User: Here are a dihydroorotate dehydrogenase sequence from Bacillaceae and a minibinder. How does the starting design sit?

Target: MSSLMIVGADRLGGILDKLSSVGFDDVYHVNGRKGKMVNMEIPEKVSCILVLTDYVNHNLSTVIKKRAKSQSIPIYFAKRSWCSIYTVLKGVSA

Starting design: SLAGLSPREARRLARVLRRILRGSLRRLKRFIREGRNDEARAIFRRADAILFAASANDRLVRALAGVSDRLQRTFDDFERAQQ

Computed backbone of the complex, before any changes:
Amino acid sequence: MSSLMIVGADRLGGILDKLSSVGFDDVYHVNGRKGKMVNMEIPEKVSCILVLTDYVNHNLSTVIKKRAKSQSIPIYFAKRSWCSIYTVLKGVSA
Amino acid sequence: SLAGLSPREARRLARVLRRILRGSLRRLKRFIREGRNDEARAIFRRADAILFAASANDRLVRALAGVSDRLQRTFDDFERAQQ
């Protein structure tokens, strides 16, 4: 697993420490209100995308889904809470 | 170890923890309303530690997802208001 990309929210806070504790050490965070999504390409090292559904701009969510599909990158969705995040990530290789 | 609980033990603990965490949520909301910011942070940190420890057990993670979501959302909104 190269890198986990997390899309949404302004900050991840203590969620980053928890992700590291369970083996997700390389996290690329994209702010949920980022405006220039039309030109965004997902970095090549990203192997998995997690969208934080309760803190993401609808247009950003749409663009990320489209990019993930075109780059054949698995995409997952969770609320910004540890139990929600870990539920979807525990089956993904860290 | 929470990972080693039987399904029955995990269900029992989930009920207890959910009740405790719902109480934490009520107190968190009260502390925020009353401007008791340090107490709000302290109650959230304690609840958050419980949730992290519980995540070692799949049944607990699933059972506590709802209250985890509510606690985190309430605390995130509080922190945004402090900016």
């Amino acid at each position: 697993m190269s890198s986990l990309m997390i899309v949404g929210a302004d900050r991840l806070g203590g969620i980053l420490d928890k992700l590291s504790s369970v083996g997700f050490d390389d996290v690329y965070h994209v702010n949920g209100r980022k405006g220039k999504m039309v030109n965004m390409e997902i970095p090549e090292k990203v192997s998995c995308i997690l969208v934080l559904t309760d803190y993401v701009n609808h247009n950003l969510s749409t663009v990320i889904k489209k990019r993930a599909k075109s780059q054949s990158i698995p995409i997952y969705f969770a609320k910004r809470s540890w139990c929600s995040i870990y539920t979807v990530l525990k089956g993904v290789s860290a | 170890s929470l990972a080693g609980l039987s399904p029955r033990e995990a269900r029992r603990l989930a009920r207890v923890l959910r009740r405790i965490l719902r109480g934490s949520l009520r107190r968190l909301k009260r502390f925020i309303r009353e401007g008791r910011n340090d107490e709000a942070r302290a109650i959230f940190r304690r609840a958050d530690a419980i949730l992290f420890a519980a995540s070692a057990n799949d049944r607990l993670v699933r059972a506590l997802a709802g209250v985890s979501d509510r606690l985190q959302r309430t605390f995130d909104d509080f922190e945004r208001a402090q900016q």

Advisor: It uses its second and third helices. From the second, Asp48 pairs with target Lys18, while Phe52 and Ser55 rest on target Trp82. The third runs past the target's Lys90, Cys83 and Ser81, then reaches target Tyr55 and Arg80 through Asp76. All structures and binding changes here are computed predictions, not measurements.

User: The first mutant has S55T and R80Y. Binder Ser55 hydrogen-bonds to target Trp82, and binder Arg80 grazes target Asp10 and Tyr55. What happens?

Advisor: Predicted binding is stronger, so this becomes the parent, the best design so far. Thr55 packs against target Trp82 and Tyr86, with a backbone hydrogen bond to the latter, while Tyr80 stays peripheral. Threonine's extra methyl may help, but neither edit is tested alone.

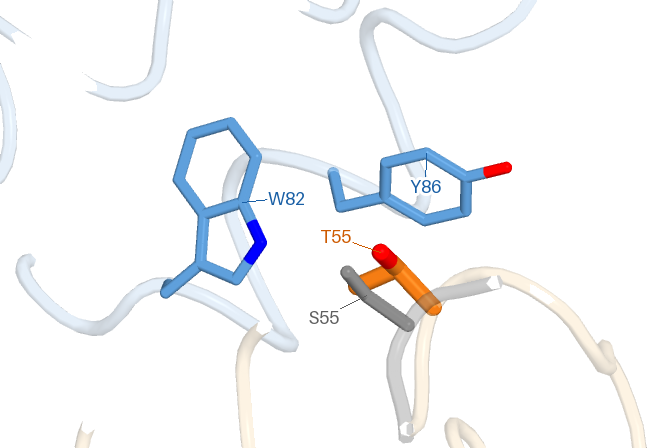
S55T beside target Trp82 and Tyr86, with the old side chain gray, the new one orange and target residues blue. These views use one predicted model apiece and draw its polar contacts as dashes; the discussion ignores those that don't recur across predictions.

User: And L51A? Leu51 only brushes target Trp82 and Cys83.

Advisor: A predicted gain, and it is kept. Ala51 touches just as little, but Thr55 now hydrogen-bonds to target Trp82, and Asp69 gains a hydrogen bond to target Ser84 while losing a salt bridge to target Lys79. Less bulk may let the helices settle differently.

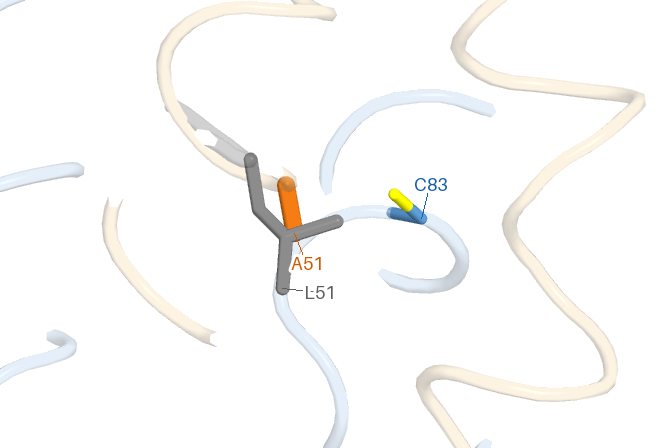
L51A near target Cys83.

User: What about D69N? Asp69 lies against target Lys79 and hydrogen-bonds to target Ser81 and Ser84.

Advisor: Predicted binding is far weaker. Asn69 keeps those contacts, so the likely cause is the missing negative charge beside a basic target loop.

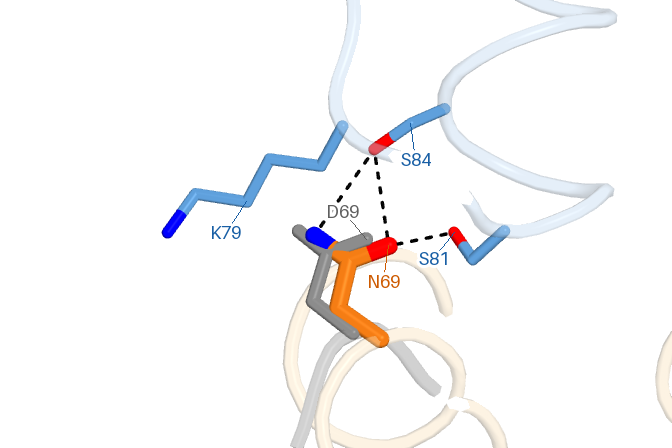
D69N with target Lys79, Ser81 and Ser84.

User: How do D48N and F75Y fare? Asp48 forms a salt bridge with target Lys18; Phe75 has no lasting contact.

Advisor: They bring a predicted loss. Asn48 hardly reaches the lysine, and Tyr75 stays off the target. The broken bridge is a plausible cause, though the edits aren't separated.

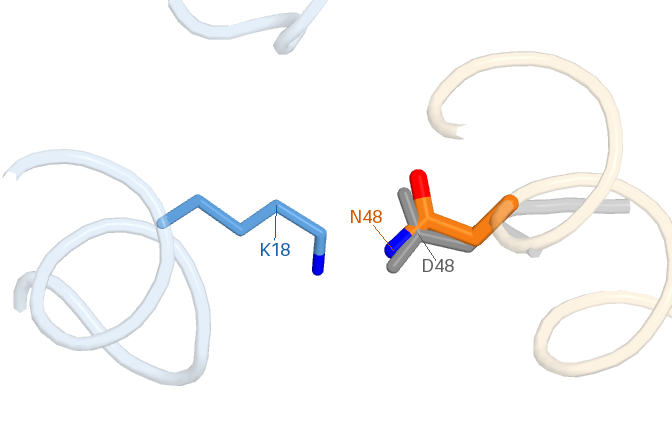
D48N beside target Lys18.

User: Suppose D69N, at that same lysine and serines, comes with R73L. Arg73 pairs with target Asp54.

Advisor: The predicted loss is large. Asn69 only packs on target Ser81, and Leu73 trades the salt bridge for contact with target Tyr55. D69N alone could account for a large drop, leaving the leucine's effect unclear.

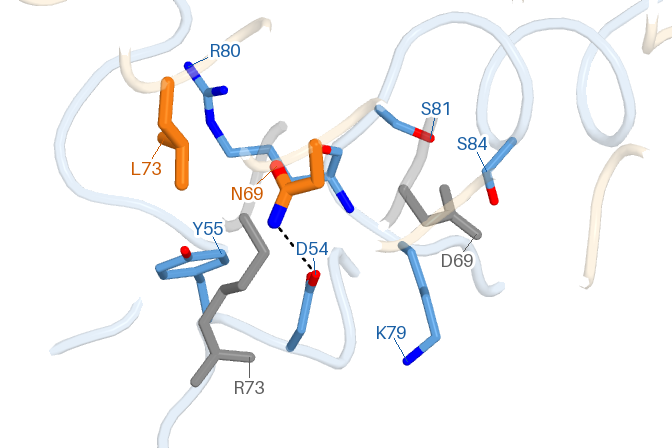
D69N and R73L among target Asp54, Tyr55, Lys79, Arg80, Ser81 and Ser84.

User: And T55E with D58E? Thr55 touches target Trp82 and Tyr86; Asp58 pairs with target Lys90.

Advisor: Binding is predicted to be much weaker. Both glutamates retain the old contacts, which therefore don't explain it. A longer, charged side chain may sit poorly against the aromatic rings.

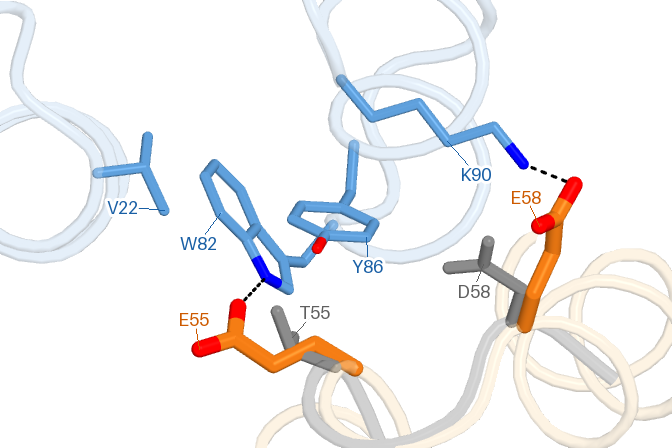
T55E and D58E with target Val22, Trp82, Tyr86 and Lys90.

User: What does D76E do? Asp76 packs against target Tyr55 and Arg80, hydrogen-bonding to one and forming a salt bridge with the other.

Advisor: It gives a large predicted loss. Glu76 keeps both polar links but no longer packs on the tyrosine. With charge unchanged, the extra length probably spoils the fit.

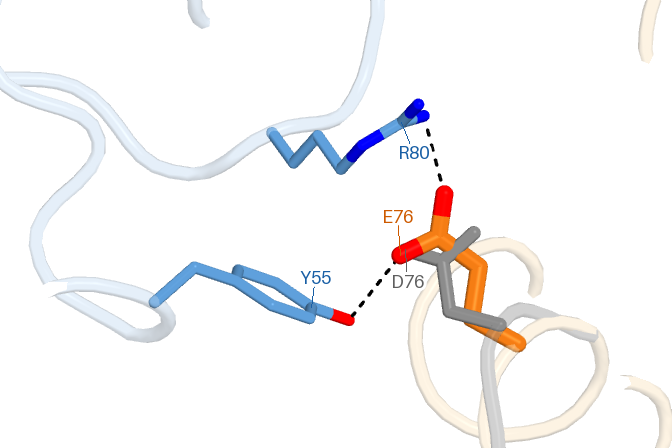
D76E with target Tyr55 and Arg80.

User: Next, S68D with Y80R, restoring the binder's arginine. Ser68 rests on target Cys83; Tyr80 skims target Arg33.

Advisor: Predicted binding strengthens, and both edits carry forward. Asp68 packs on target Ser81 and Cys83 and hydrogen-bonds to the backbone of target Trp82 and Cys83. Those residues begin a helix, where free backbone NH groups welcome a carboxylate. Binder Arg80 makes little contact, so this capping is the likelier explanation, though it isn't isolated.

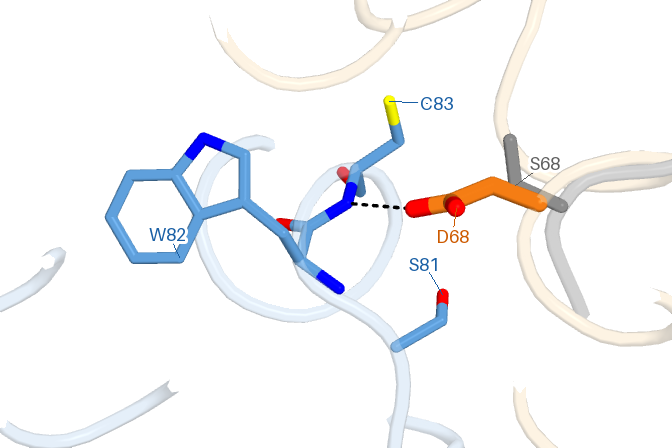
S68D with target Ser81, Trp82 and Cys83.

User: What of A65V and D77L? Ala65 sits on target Cys83; Asp77 has no regular partner.

Advisor: Predicted binding is essentially unchanged, so the parent stays. Val65 also reaches target Ser84, while Leu77 finds no partner. The added contact apparently buys little.

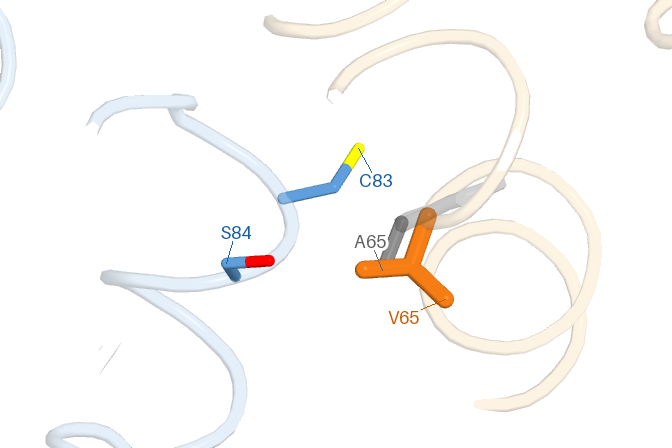
A65V with target Cys83 and Ser84.

User: How does D69N behave in this parent? Asp69 still meets target Lys79, Ser81 and Ser84.

Advisor: Predicted binding falls sharply. Asn69 stays against the lysine but hydrogen-bonds to target Asp54 instead of the serines. A neighboring Asp68 apparently can't substitute for the charge at 69.

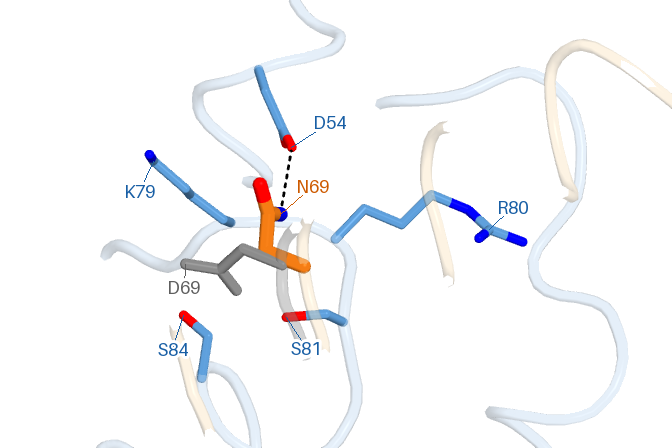
D69N among target Asp54, Lys79, Arg80, Ser81 and Ser84.

User: And V61L? Val61 packs against target Cys83 and Tyr86.

Advisor: This predicted gain makes it the new parent. Leu61 has the same partners, and its longer nonpolar side chain probably fills the space between them better.

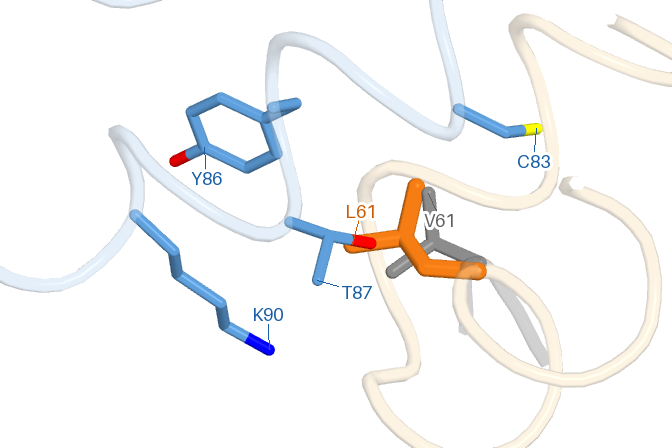
V61L with target Cys83, Tyr86, Thr87 and Lys90.

User: What about R62A with L64I? Arg62 lies on target Thr87; Leu64 scarcely meets target Cys83.

Advisor: Predicted binding is weaker. Ile64 packs on the cysteine, but Ala62 loses the threonine, and Ala65 slips off the cysteine. Either the lost arginine contact or isoleucine's branching within a helix could be responsible.

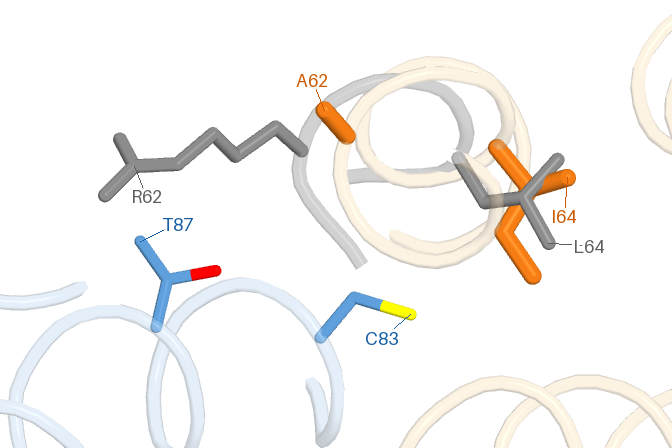
R62A and L64I with target Cys83 and Thr87.

User: And A65H with Q72L? Ala65 contacts target Cys83, and Gln72 contacts target Ser81.

Advisor: The result is a heavy predicted loss, with no reliable placement of the binder. Histidine may crowd the cysteine, or leucine may suit the polar loop poorly, but neither can be checked.

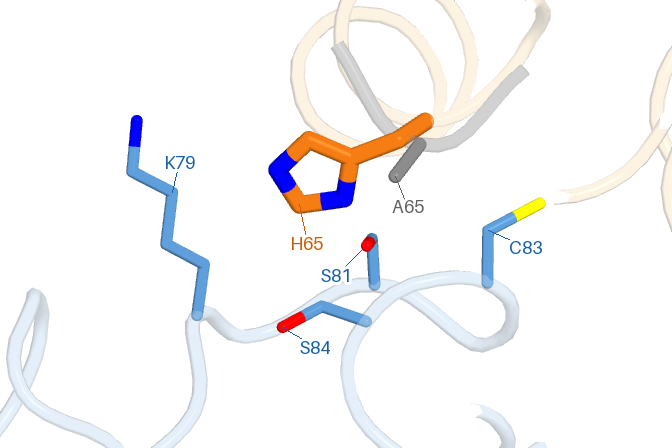
A65H with target Lys79, Ser81, Cys83 and Ser84.

User: What does N57I do? Asn57, in a binder loop, just grazes target Lys90.

Advisor: Predicted binding drops steeply, and the binder's position becomes uncertain. So faint a contact doesn't explain this. Asparagine may support the turn between the binding helices in a way isoleucine cannot.

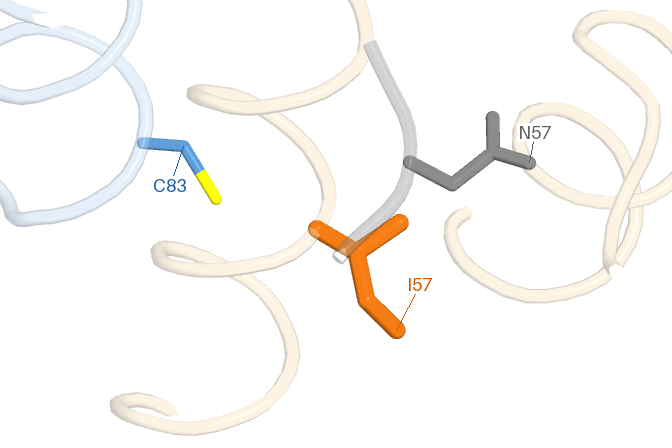
N57I laid onto the parent's pose, with target Cys83.

User: How about L61E and A65E? Both old residues touch target Cys83, and Leu61 also touches target Tyr86.

Advisor: Predicted binding is much weaker, with no trustworthy arrangement of the complex. Burying two carboxylates against this largely nonpolar patch is probably costly.

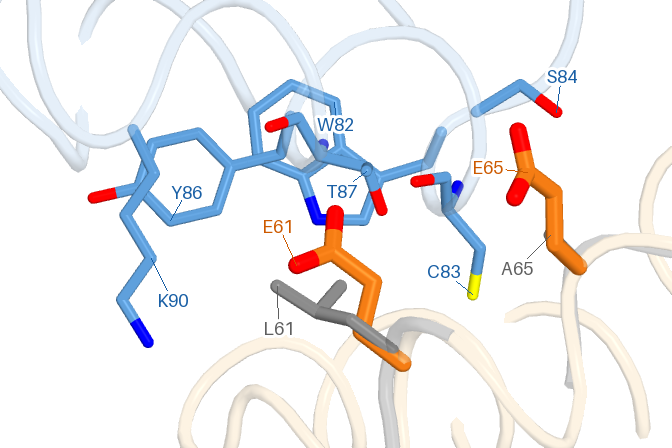
L61E and A65E laid onto the parent's pose, with target Trp82, Cys83, Ser84, Tyr86, Thr87 and Lys90.

User: And T55E alone? Thr55 hydrogen-bonds to target Trp82 and leans on target Tyr86.

Advisor: That is a large predicted loss. Glu55 packs on both rings and makes a backbone hydrogen bond with target Lys90, but loses the bond to the tryptophan. Both Glu55 mutants suggest that this spot prefers something small and neutral.

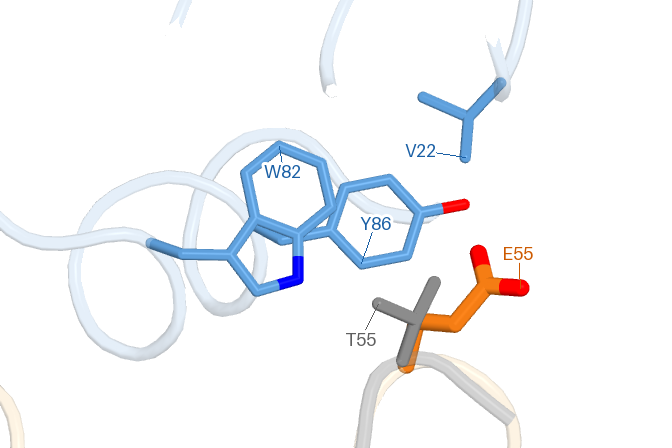
T55E with target Val22, Trp82 and Tyr86.

User: What about A51Q with D68Y? Ala51 lightly touches target Trp82 and Cys83, whose backbone Asp68 hydrogen-bonds to.

Advisor: Predicted binding weakens greatly. Gln51 only brushes the cysteine, and Tyr68 leaves the helix tip to graze target Lys18. Asp69 also loses target Lys79 and Ser84. Losing the cap is a likely cause, though bulk at 51 may contribute.

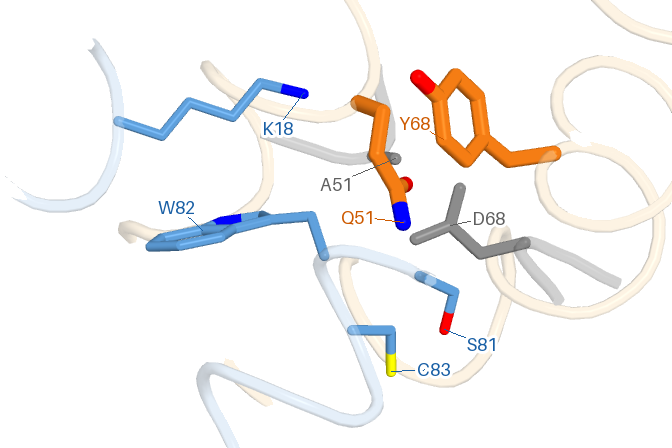
A51Q and D68Y with target Lys18, Ser81, Trp82 and Cys83.

User: Which design is best overall?

Advisor: The one carrying L51A, S55T, V61L and S68D. Its predicted binding is far stronger than the start's, and its interface is modelled with confidence.

Final design: SLAGLSPREARRLARVLRRILRGSLRRLKRFIREGRNDEARAIFRRADAIAFAATANDRLLRALAGVDDRLQRTFDDFERAQQ

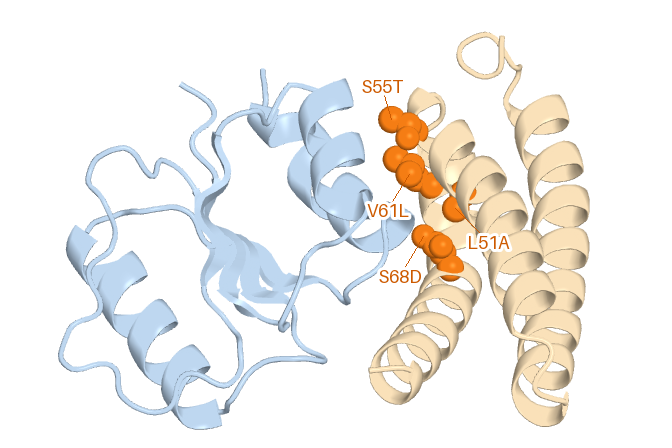
The final complex, with the target pale blue, the binder pale orange and side chains that differ from the start as orange spheres.

User: So what does this target want from a binder?

Advisor: The predictions favor a snug fit on the target helix bearing Trp82, Cys83 and Tyr86, flanked by short acidic side chains. For that fit, they favor leucine at binder position 61, threonine at 55 and alanine at 51, with something small at 65 and Phe52 against target Lys18 and Trp82.

Among the acids, the clearest preferences are Asp69, beside target Lys79, Ser81 and Ser84, and Asp76, at target Tyr55 and Arg80. Asp68 caps the target helix, while Asp48 and Asp58 pair with target Lys18 and Lys90, though evidence for these comes from combined edits.

The predictions disfavor neutralizing Asp69, lengthening Asp76, putting glutamate at 55 or at 61 and 65 together, and replacing the binder's loop Asn57 with isoleucine.